Side-chain changes in a minibinder against an Hpt domain-containing protein

The target is an Hpt domain-containing protein from Sphingobacteriaceae. Its site is a mostly helical surface, with methionine and aromatic side chains bordered by charged ones.

Target sequence: MINPAKSKEDLDLSYLKEMSGDSAEFMIEMLDTLVEQIPVYLEDLQKAVDAKDWKAASEFAHKVKPTFYYVGREDIRDYVQLIERNAKEGIDVHNIPKVLAEIKEELKIILQQVGKSKAELQKQL

Starting 63-residue minibinder: MKFTKKENEAAQSALRVLFKLKKELGLSISDEEIAEAAYEAILEIVGDEETAERLLEKVKKFI

The two are predicted to dock like this:
């Protein structure tokens, strides 16, 4: 279930910070990479879902799943995992378009939060 | 417990390799192949297999 409190907080970037040694330059590079890649994987996932290609849908869900963990949105990661598992097993597949639509709506908020975090990191440069 | 400066350098190198491979190869590369590339990137910098394995466990969360 998507946690609406997370939509109102700043992103929890502590895991990326641990890897980065608190390098603002590396953090910005990673956030830019995520902003570039997440929409591409979700569009590929959407195309697979539209085509009812559940093998591809499961594989694209698998590839995008950890990106939500990087930004502290494990609630969304779990929703992507639900798509991955249900597509792989052929269970409840008619519900997948709705779950994906919910994830895509929350991504809009995450991208705004990323922009805010980047602006704060850029001040440390 | 914090990583050393060299360990952070290794983790950063591994994450760059990981994201590059995911972008360029998409579904054509397995998680295991990404993990192997990340491990080699870490080991090249830290030079110690025990340290590289410990760092890999953290980096694998990004796969």
């Amino acid at each position: 279930m998507i946690n609406p409190a997370k939509s109102k907080e700043d992103l929890d970037l502590s895991y990326l910070k641990e890897m980065s040694g608190d390098s603002a330059e590396f953090m910005i590079e990673m956030l830019d990479t995520l902003v570039e890649q997440i929409p591409v994987y979700l569009e590929d996932l959407q195309k697979a879902v539209d085509a009812k290609d559940w093998k591809a849908a499961s594989e694209f869900a698998h590839k995008v799943k950890p990106t939500f963990y990087y930004v502290g949105r494990e609630d969304i990661r779990d929703y992507v995992q639900l798509i991955e598992r249900n597509a792989k097993e052929g269970i409840d597949v008619h519900n997948i378009p709705k779950v994906l639509a919910e994830i895509k709506e929350e991504l809009k908020i995450i991208l705004q939060q990323v922009g805010k975090s980047k602006a704060e990191l850029q001040k440390q440069l | 417990m914090k990583f050393t400066k060299k360990e952070n350098e290794a983790a950063q190198s591994a994450l760059r390799v990981l994201f590059k491979l995911k972008k360029e190869l998409g579904l054509s590369i397995s998680d295991e192949e990404i993990a192997e590339a990340a491990y080699e990137a870490i080991l090249e910098i830290v030079g110690d297999e025990e340290t590289a394995e410990r760092l890999l466990e953290k980096v694998k969360k990004f796969i």

All structures and binding outcomes here are computed predictions, not measurements. Every change is to the binder, and each trial builds on and is compared with the best design so far.

Trial 1 applies p.Phe3Met/p.Gln12Met/p.Lys61Pro to the starting design. Phe3 lies against target Glu18 and Met19, Gln12 meets target Ser20 and Phe26, and Lys61 grazes the site. Modeling suggests a gain in affinity, and all three changes are carried forward. Met12 gives up a hydrogen bond to the target Ser20 backbone but keeps the packing. A nonpolar chain may suit target Phe26, although no change is isolated.

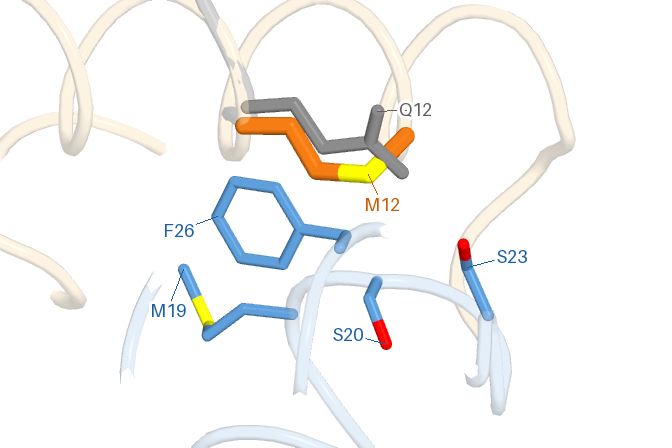
The p.Gln12Met change, old side chain gray and new orange, with target Met19, Ser20 and Phe26 in blue. The close-ups each come from a single predicted structure, whose polar contacts are dashed; the text counts only contacts that most of the models share.

Trial 2, p.Met1Arg/p.Met12Arg, replaces methionines touching target Glu18 and target Ser20 and Phe26, respectively. The binder is expected to bind about as strongly, and the changes are dropped. Arg1 has no stable contact, while Arg12 keeps the packing and restores the hydrogen bond, so position 12 apparently need not be nonpolar.

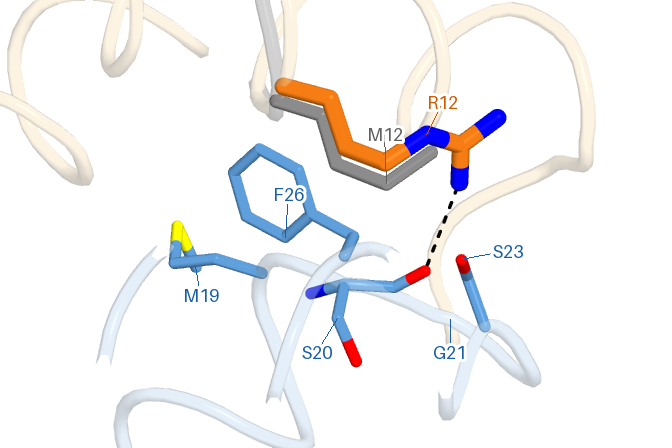
p.Met12Arg beside target Ser20, Gly21 and Phe26.

Trial 3 is p.Lys22Arg/p.Asp31Gln. Lys22 hydrogen-bonds with target Tyr41 and Lys63, while Asp31 bonds to target His62 and forms a salt bridge with target Lys63. The variant shows far poorer predicted binding and is discarded. It cannot be placed reliably, so the lost negative charge is only a possible cause.

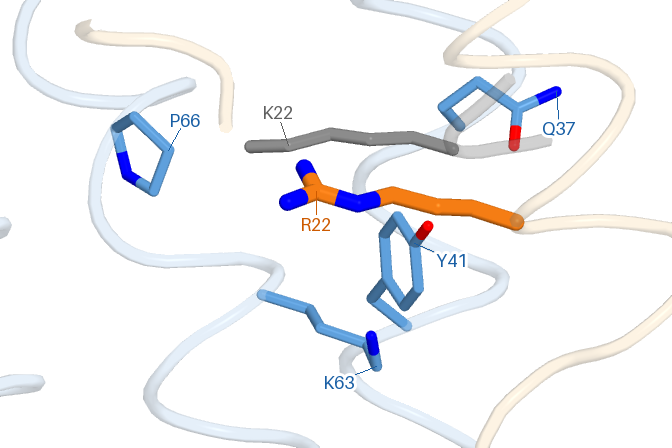
p.Lys22Arg among target Gln37, Tyr41 and Lys63.

In trial 4, p.Met1Val/p.Ile29Val, Met1 initially touches target Glu18 and the Ile29 backbone bonds to target Lys63. Modeled affinity is retained, and the best design so far stands. Val1 loses its contact, while Val29 keeps a bond that needs no particular side chain.

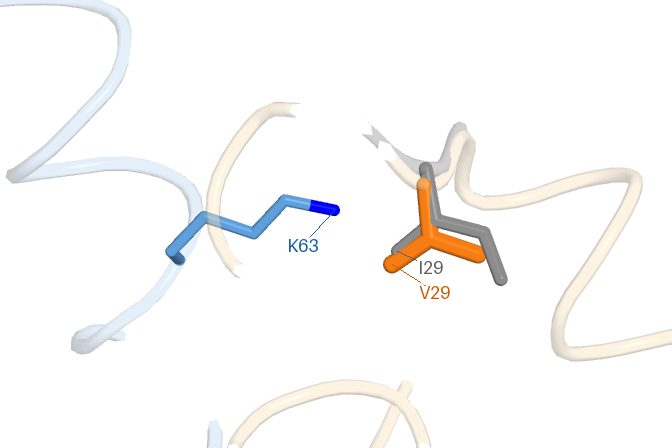
p.Ile29Val beside target Lys63.

Trial 5, p.Ala11Glu/p.Asp31Gln, alters an alanine resting on target Met19 and the aspartate engaging target His62 and Lys63. The binder is predicted to bind far less strongly and is set aside. No reliable arrangement emerges. Either adding charge beside a methionine or removing the salt bridge could be responsible.

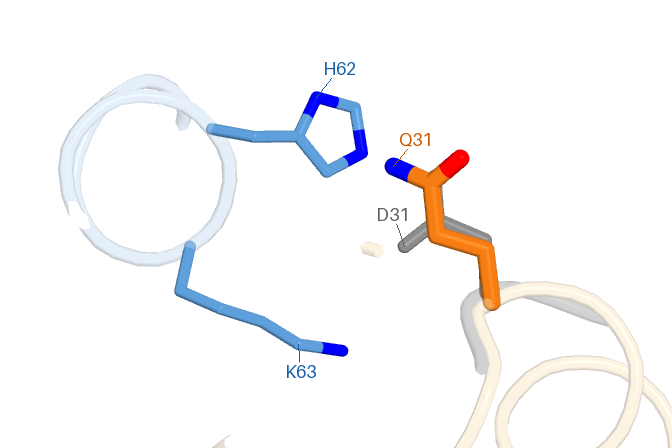
p.Asp31Gln, overlaid on the earlier design's pose, with target His62 and Lys63.

Trial 6 is p.Phe19Met/p.Ser28Gly. Phe19, in the first helix, contacts target Met30, Thr33, Leu34 and Tyr70, while loop residue Ser28 has no stable partner. The variant shows better predicted binding and becomes the best design so far. Binder Met19 keeps these contacts except target Met30, Gly28 stays unengaged, and the Asp31 salt bridge disappears. The contacts do not explain the gain, though a flexible methionine may fit better or glycine may ease the loop.

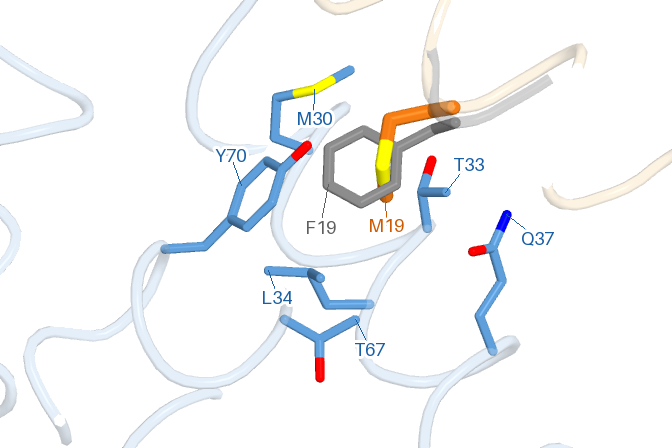
p.Phe19Met among target Met30, Thr33, Leu34 and Tyr70.

Trial 7, p.Met19Thr/p.Leu27Met, replaces that methionine and a loop leucine lying against target Glu59, Phe60 and Lys63. Modeling suggests a loss of affinity, and neither change is kept. The binder shifts, leaving Thr19 on target Glu36 and Met27 on target Phe60. Threonine may be too short and polar for the patch around target Leu34.

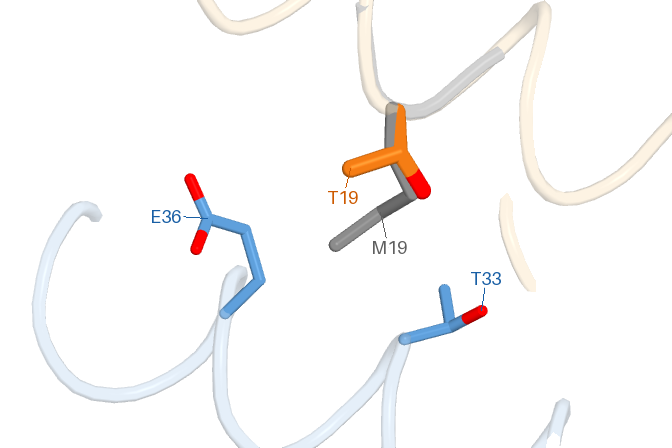
p.Met19Thr with target Thr33 and Glu36, the old binder overlaid on the new pose.

Trial 8 is p.Asn8His/p.Leu18Ile. Asn8 hydrogen-bonds to the backbone of target Glu18 and Met19, and Leu18 skims target Tyr70. The binder is expected to bind more strongly, and both changes are carried forward. His8 keeps those bonds and adds one to the target Gly21 backbone, while Ile18 remains peripheral. Histidine's reach into this target loop plausibly helps, but Ile18 may contribute.

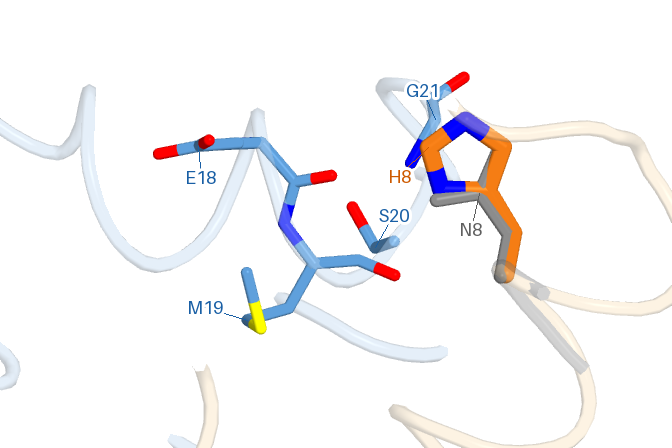
p.Asn8His along target Glu18 to Gly21.

Trial 9, p.His8Asn/p.Arg16Asn, removes that histidine and an arginine that lies on target Phe26 and pairs with target Glu29. The variant shows poorer computed binding and is dropped. Asn8 lacks the bond to target Gly21, and Asn16 forms no salt bridge. Either loss could matter.

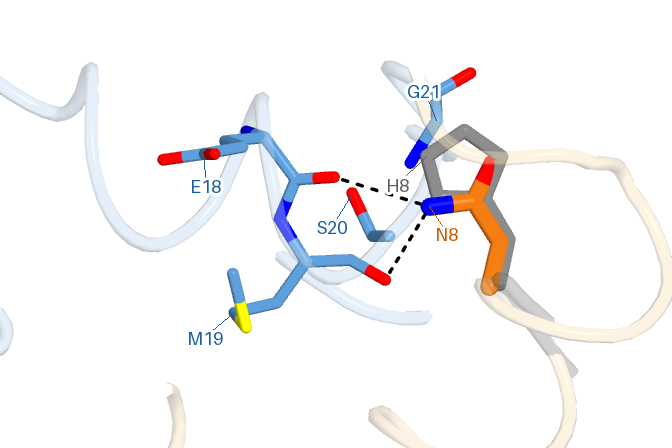
p.His8Asn along target Glu18 to Gly21.

Trial 10 is p.Met3Gln/p.Leu15Lys/p.Phe62His. Met3 is now marginal, Leu15 covers target Met19 and Phe26, and Phe62 nestles among target Tyr15, Leu16, Met19, Tyr69 and Tyr70. Modeling suggests a large loss of affinity, and the changes are discarded. The complex has no dependable geometry. Burying a lysine against nonpolar residues is a plausible, unisolated cause.

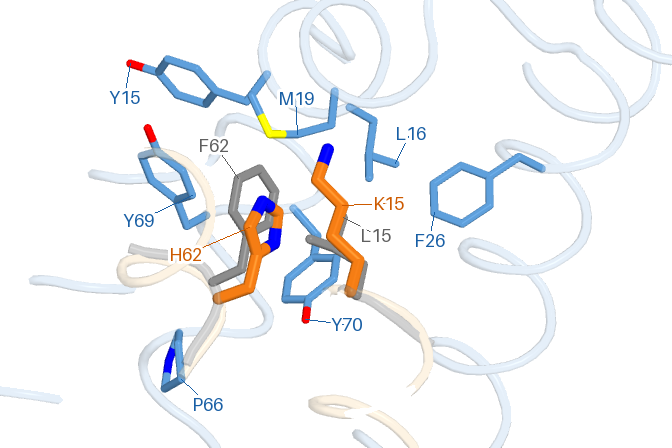
p.Phe62His and p.Leu15Lys, overlaid on the earlier design's pose, with target Tyr15, Met19, Phe26 and Tyr70.

Trial 11, p.Ala11Met/p.Asp31Thr, alters the partners of target Met19 and His62. The binder is predicted to bind far less strongly and is not kept. Met11 still touches target Met19, and Thr31 bonds to target His62 without packing against it. Crowding at position 11 or lost charge at position 31 may be the cause.

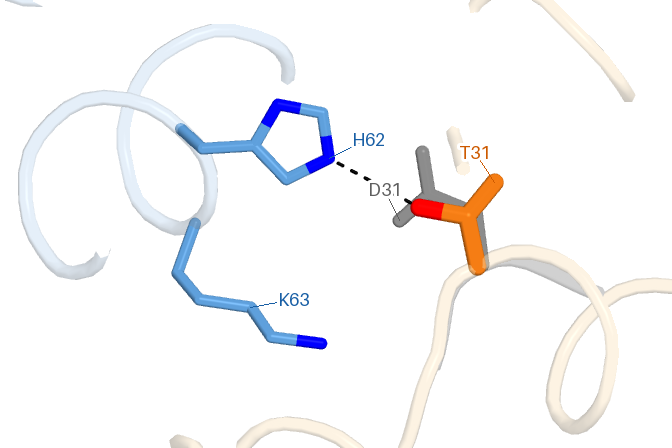
p.Asp31Thr beside target His62 and Lys63.

In trial 12, p.Ile34Gln/p.Pro61Tyr, Ile34 initially grazes target Lys63 and Pro61 rests on target Tyr69. The variant shows poorer predicted binding and is set aside. Both new residues keep these contacts, while binder Lys22 loses its packing against target Lys63. These small differences offer no clear explanation.

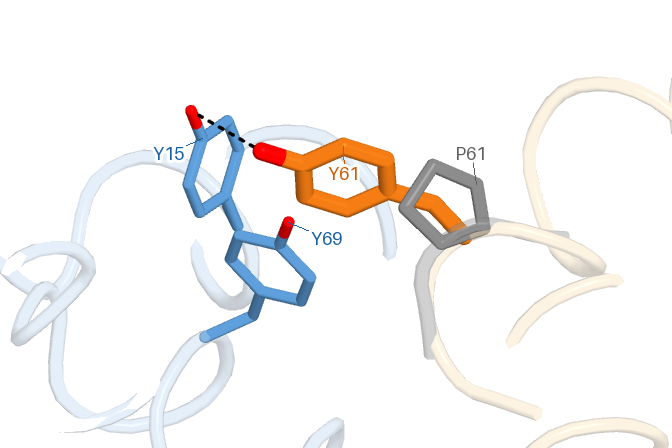
p.Pro61Tyr beside target Tyr15 and Tyr69.

Trial 13 is p.Met1Asn/p.Met3Phe/p.Met12Val. Met1 and Met3 only brush the target, whereas Met12 lies on target Ser20 and Phe26. Modeled affinity falls sharply, and the changes are dropped. Asn1 is unengaged, Phe3 reaches target Met19 and Val12 keeps both partners. Contacts leave the loss unexplained, although valine generally suits helices poorly.

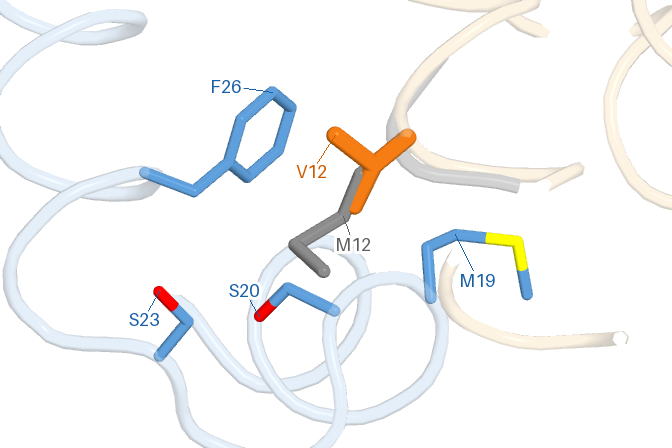
p.Met12Val beside target Ser20 and Phe26.

Trial 14 is p.Leu27Val/p.Glu40Asp/p.Leu43Tyr. Leu27 touches target Glu59, Phe60 and Lys63, and the other two, in the second helix, have no stable partners. The binder is expected to bind about as strongly, so the best design so far stands. Val27 loses only target Lys63, whose salt bridge with binder Asp31 returns, perhaps compensating.

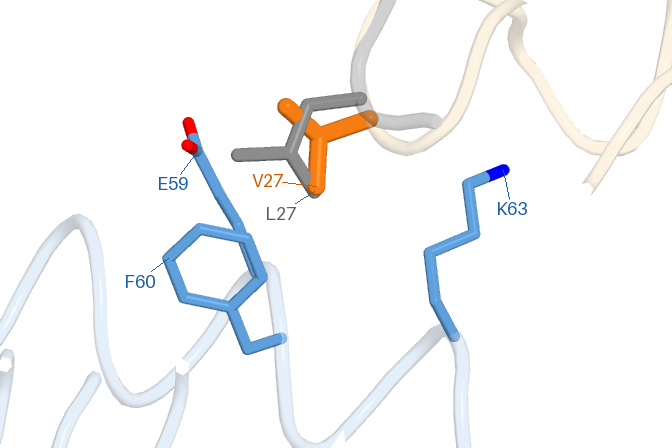
p.Leu27Val beside target Glu59, Phe60 and Lys63.

Trial 15, p.Met12Leu/p.Phe62His, alters the methionine on target Ser20 and Phe26 and the ring among the target tyrosines. The variant shows far poorer predicted binding and is discarded. Leu12 adds contact with target Met19, while His62 keeps the tyrosines but loses target Leu16 and Met19. A polar ring may be costly here, though Leu12 could also be responsible.

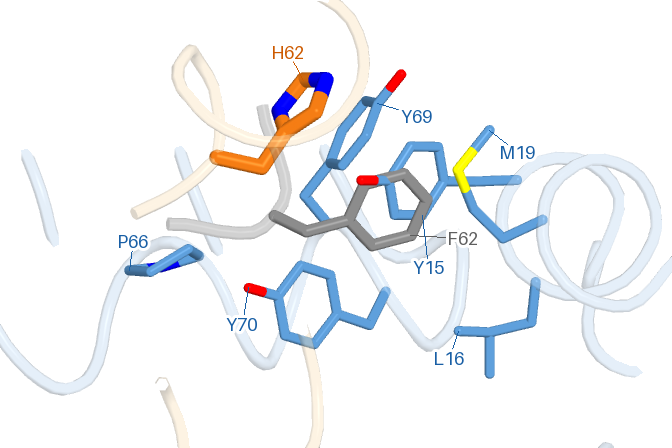
p.Phe62His among target Tyr15, Leu16, Met19, Tyr69 and Tyr70.

Trial 16, p.Met12Gln/p.Met19Phe, restores starting residues in place of the methionines on target Phe26 and around target Leu34. Modeling suggests a large loss of affinity, so the methionines stay. Gln12 regains its bond to target Ser20, and Phe19 regains target Met30. At least one methionine therefore appears valuable, despite making fewer contacts.

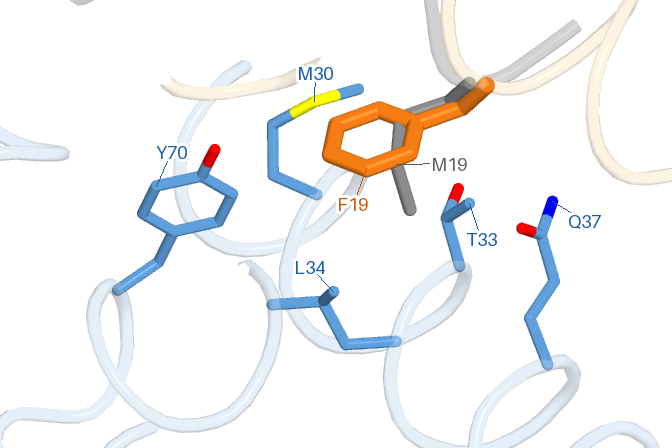
p.Met19Phe among target Met30, Thr33, Leu34 and Tyr70.

Trial 17, p.Met12Leu/p.Met19Tyr, replaces the same methionines near target Phe26 and Leu34. The binder is predicted to bind far less strongly and is dropped. Leu12 retains only target Phe26, while Tyr19 leaves target Leu34 and Tyr70 and hydrogen-bonds to target Glu36. Its hydroxyl may draw the ring out of the nonpolar patch, but the two effects cannot be separated.

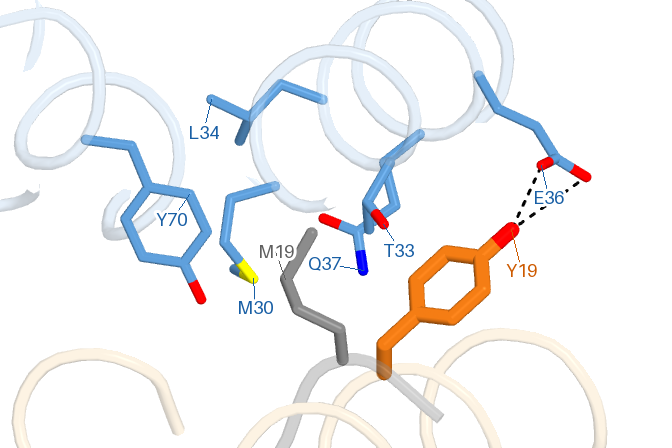
p.Met19Tyr among target Thr33, Leu34, Glu36 and Gln37.

Trial 18, p.Met12Ile/p.Phe62Gly, again alters the partners of target Phe26 and the target tyrosines. The variant shows essentially unchanged predicted binding and is not adopted. Ile12 keeps its packing, and Gly62 retains only the backbone bond to target Tyr70. New backbone bonds from binder Lys58 and Val59 to target Tyr15 may offset the missing ring. Lost packing alone thus seems unlikely to explain the His62 variants.

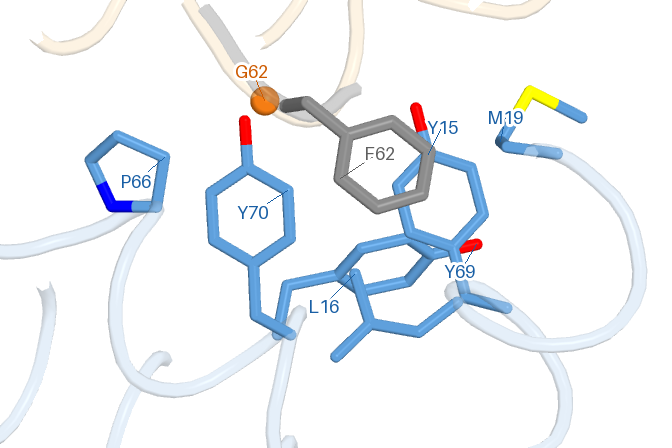
p.Phe62Gly among target Tyr15, Tyr69 and Tyr70.

Trial 19 is p.Lys5Pro/p.Leu27Val/p.Glu40Asp. Of these residues, only Leu27 has stable contacts, with target Glu59, Phe60 and Lys63. Modeling suggests retained affinity, and the changes are not kept. Val27 again loses target Lys63 as the binder Asp31 salt bridge returns, suggesting that a smaller nonpolar residue suffices.

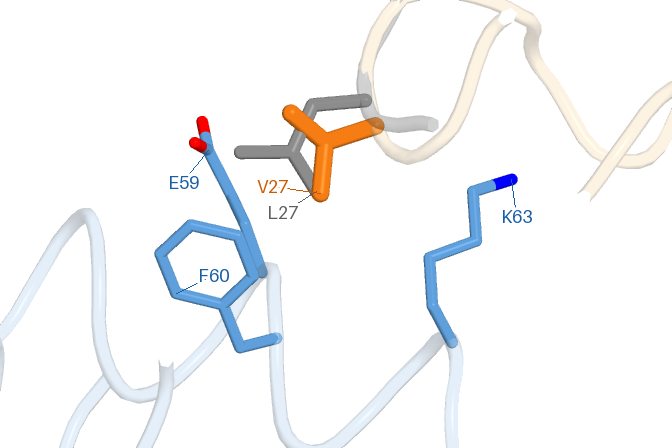
p.Leu27Val with target Glu59, Phe60 and Lys63.

The best design overall comes from trial 8 and is predicted to bind far better than the start. It carries p.Phe3Met/p.Asn8His/p.Gln12Met/p.Leu18Ile/p.Phe19Met/p.Ser28Gly/p.Lys61Pro.

Final sequence: MKMTKKEHEAAMSALRVIMKLKKELGLGISDEEIAEAAYEAILEIVGDEETAERLLEKVKPFI

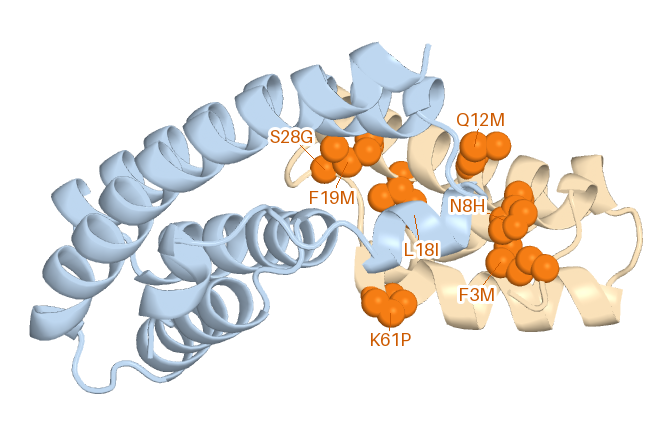
The final complex, target pale blue and binder pale orange, with side chains that differ from the start as orange spheres.

The predictions favor a first helix that lays Ala11, Met12 and Leu15 over target Met19 and Phe26, and a flexible methionine at binder position 19 against target Thr33, Leu34 and Tyr70. Position 12 also appears to accept arginine or isoleucine. Around this core, they favor His8 bonding to the target backbone, Asp31 beside target His62 and Lys63, and positive Arg16, Lys23 and Lys58 opposite target Glu29, Glu36 and Glu18. Binder position 27 takes leucine or valine, and Phe62 fills the target's tyrosine cluster, although its ring appears dispensable.

Because the changes come in combinations, what to avoid remains an inference. The predictions disfavor variants with a larger residue at binder position 11, leucine or valine at 12, lysine at 15, asparagine at 16, threonine or an aromatic ring at 19, a neutral residue at 31, or histidine at 62.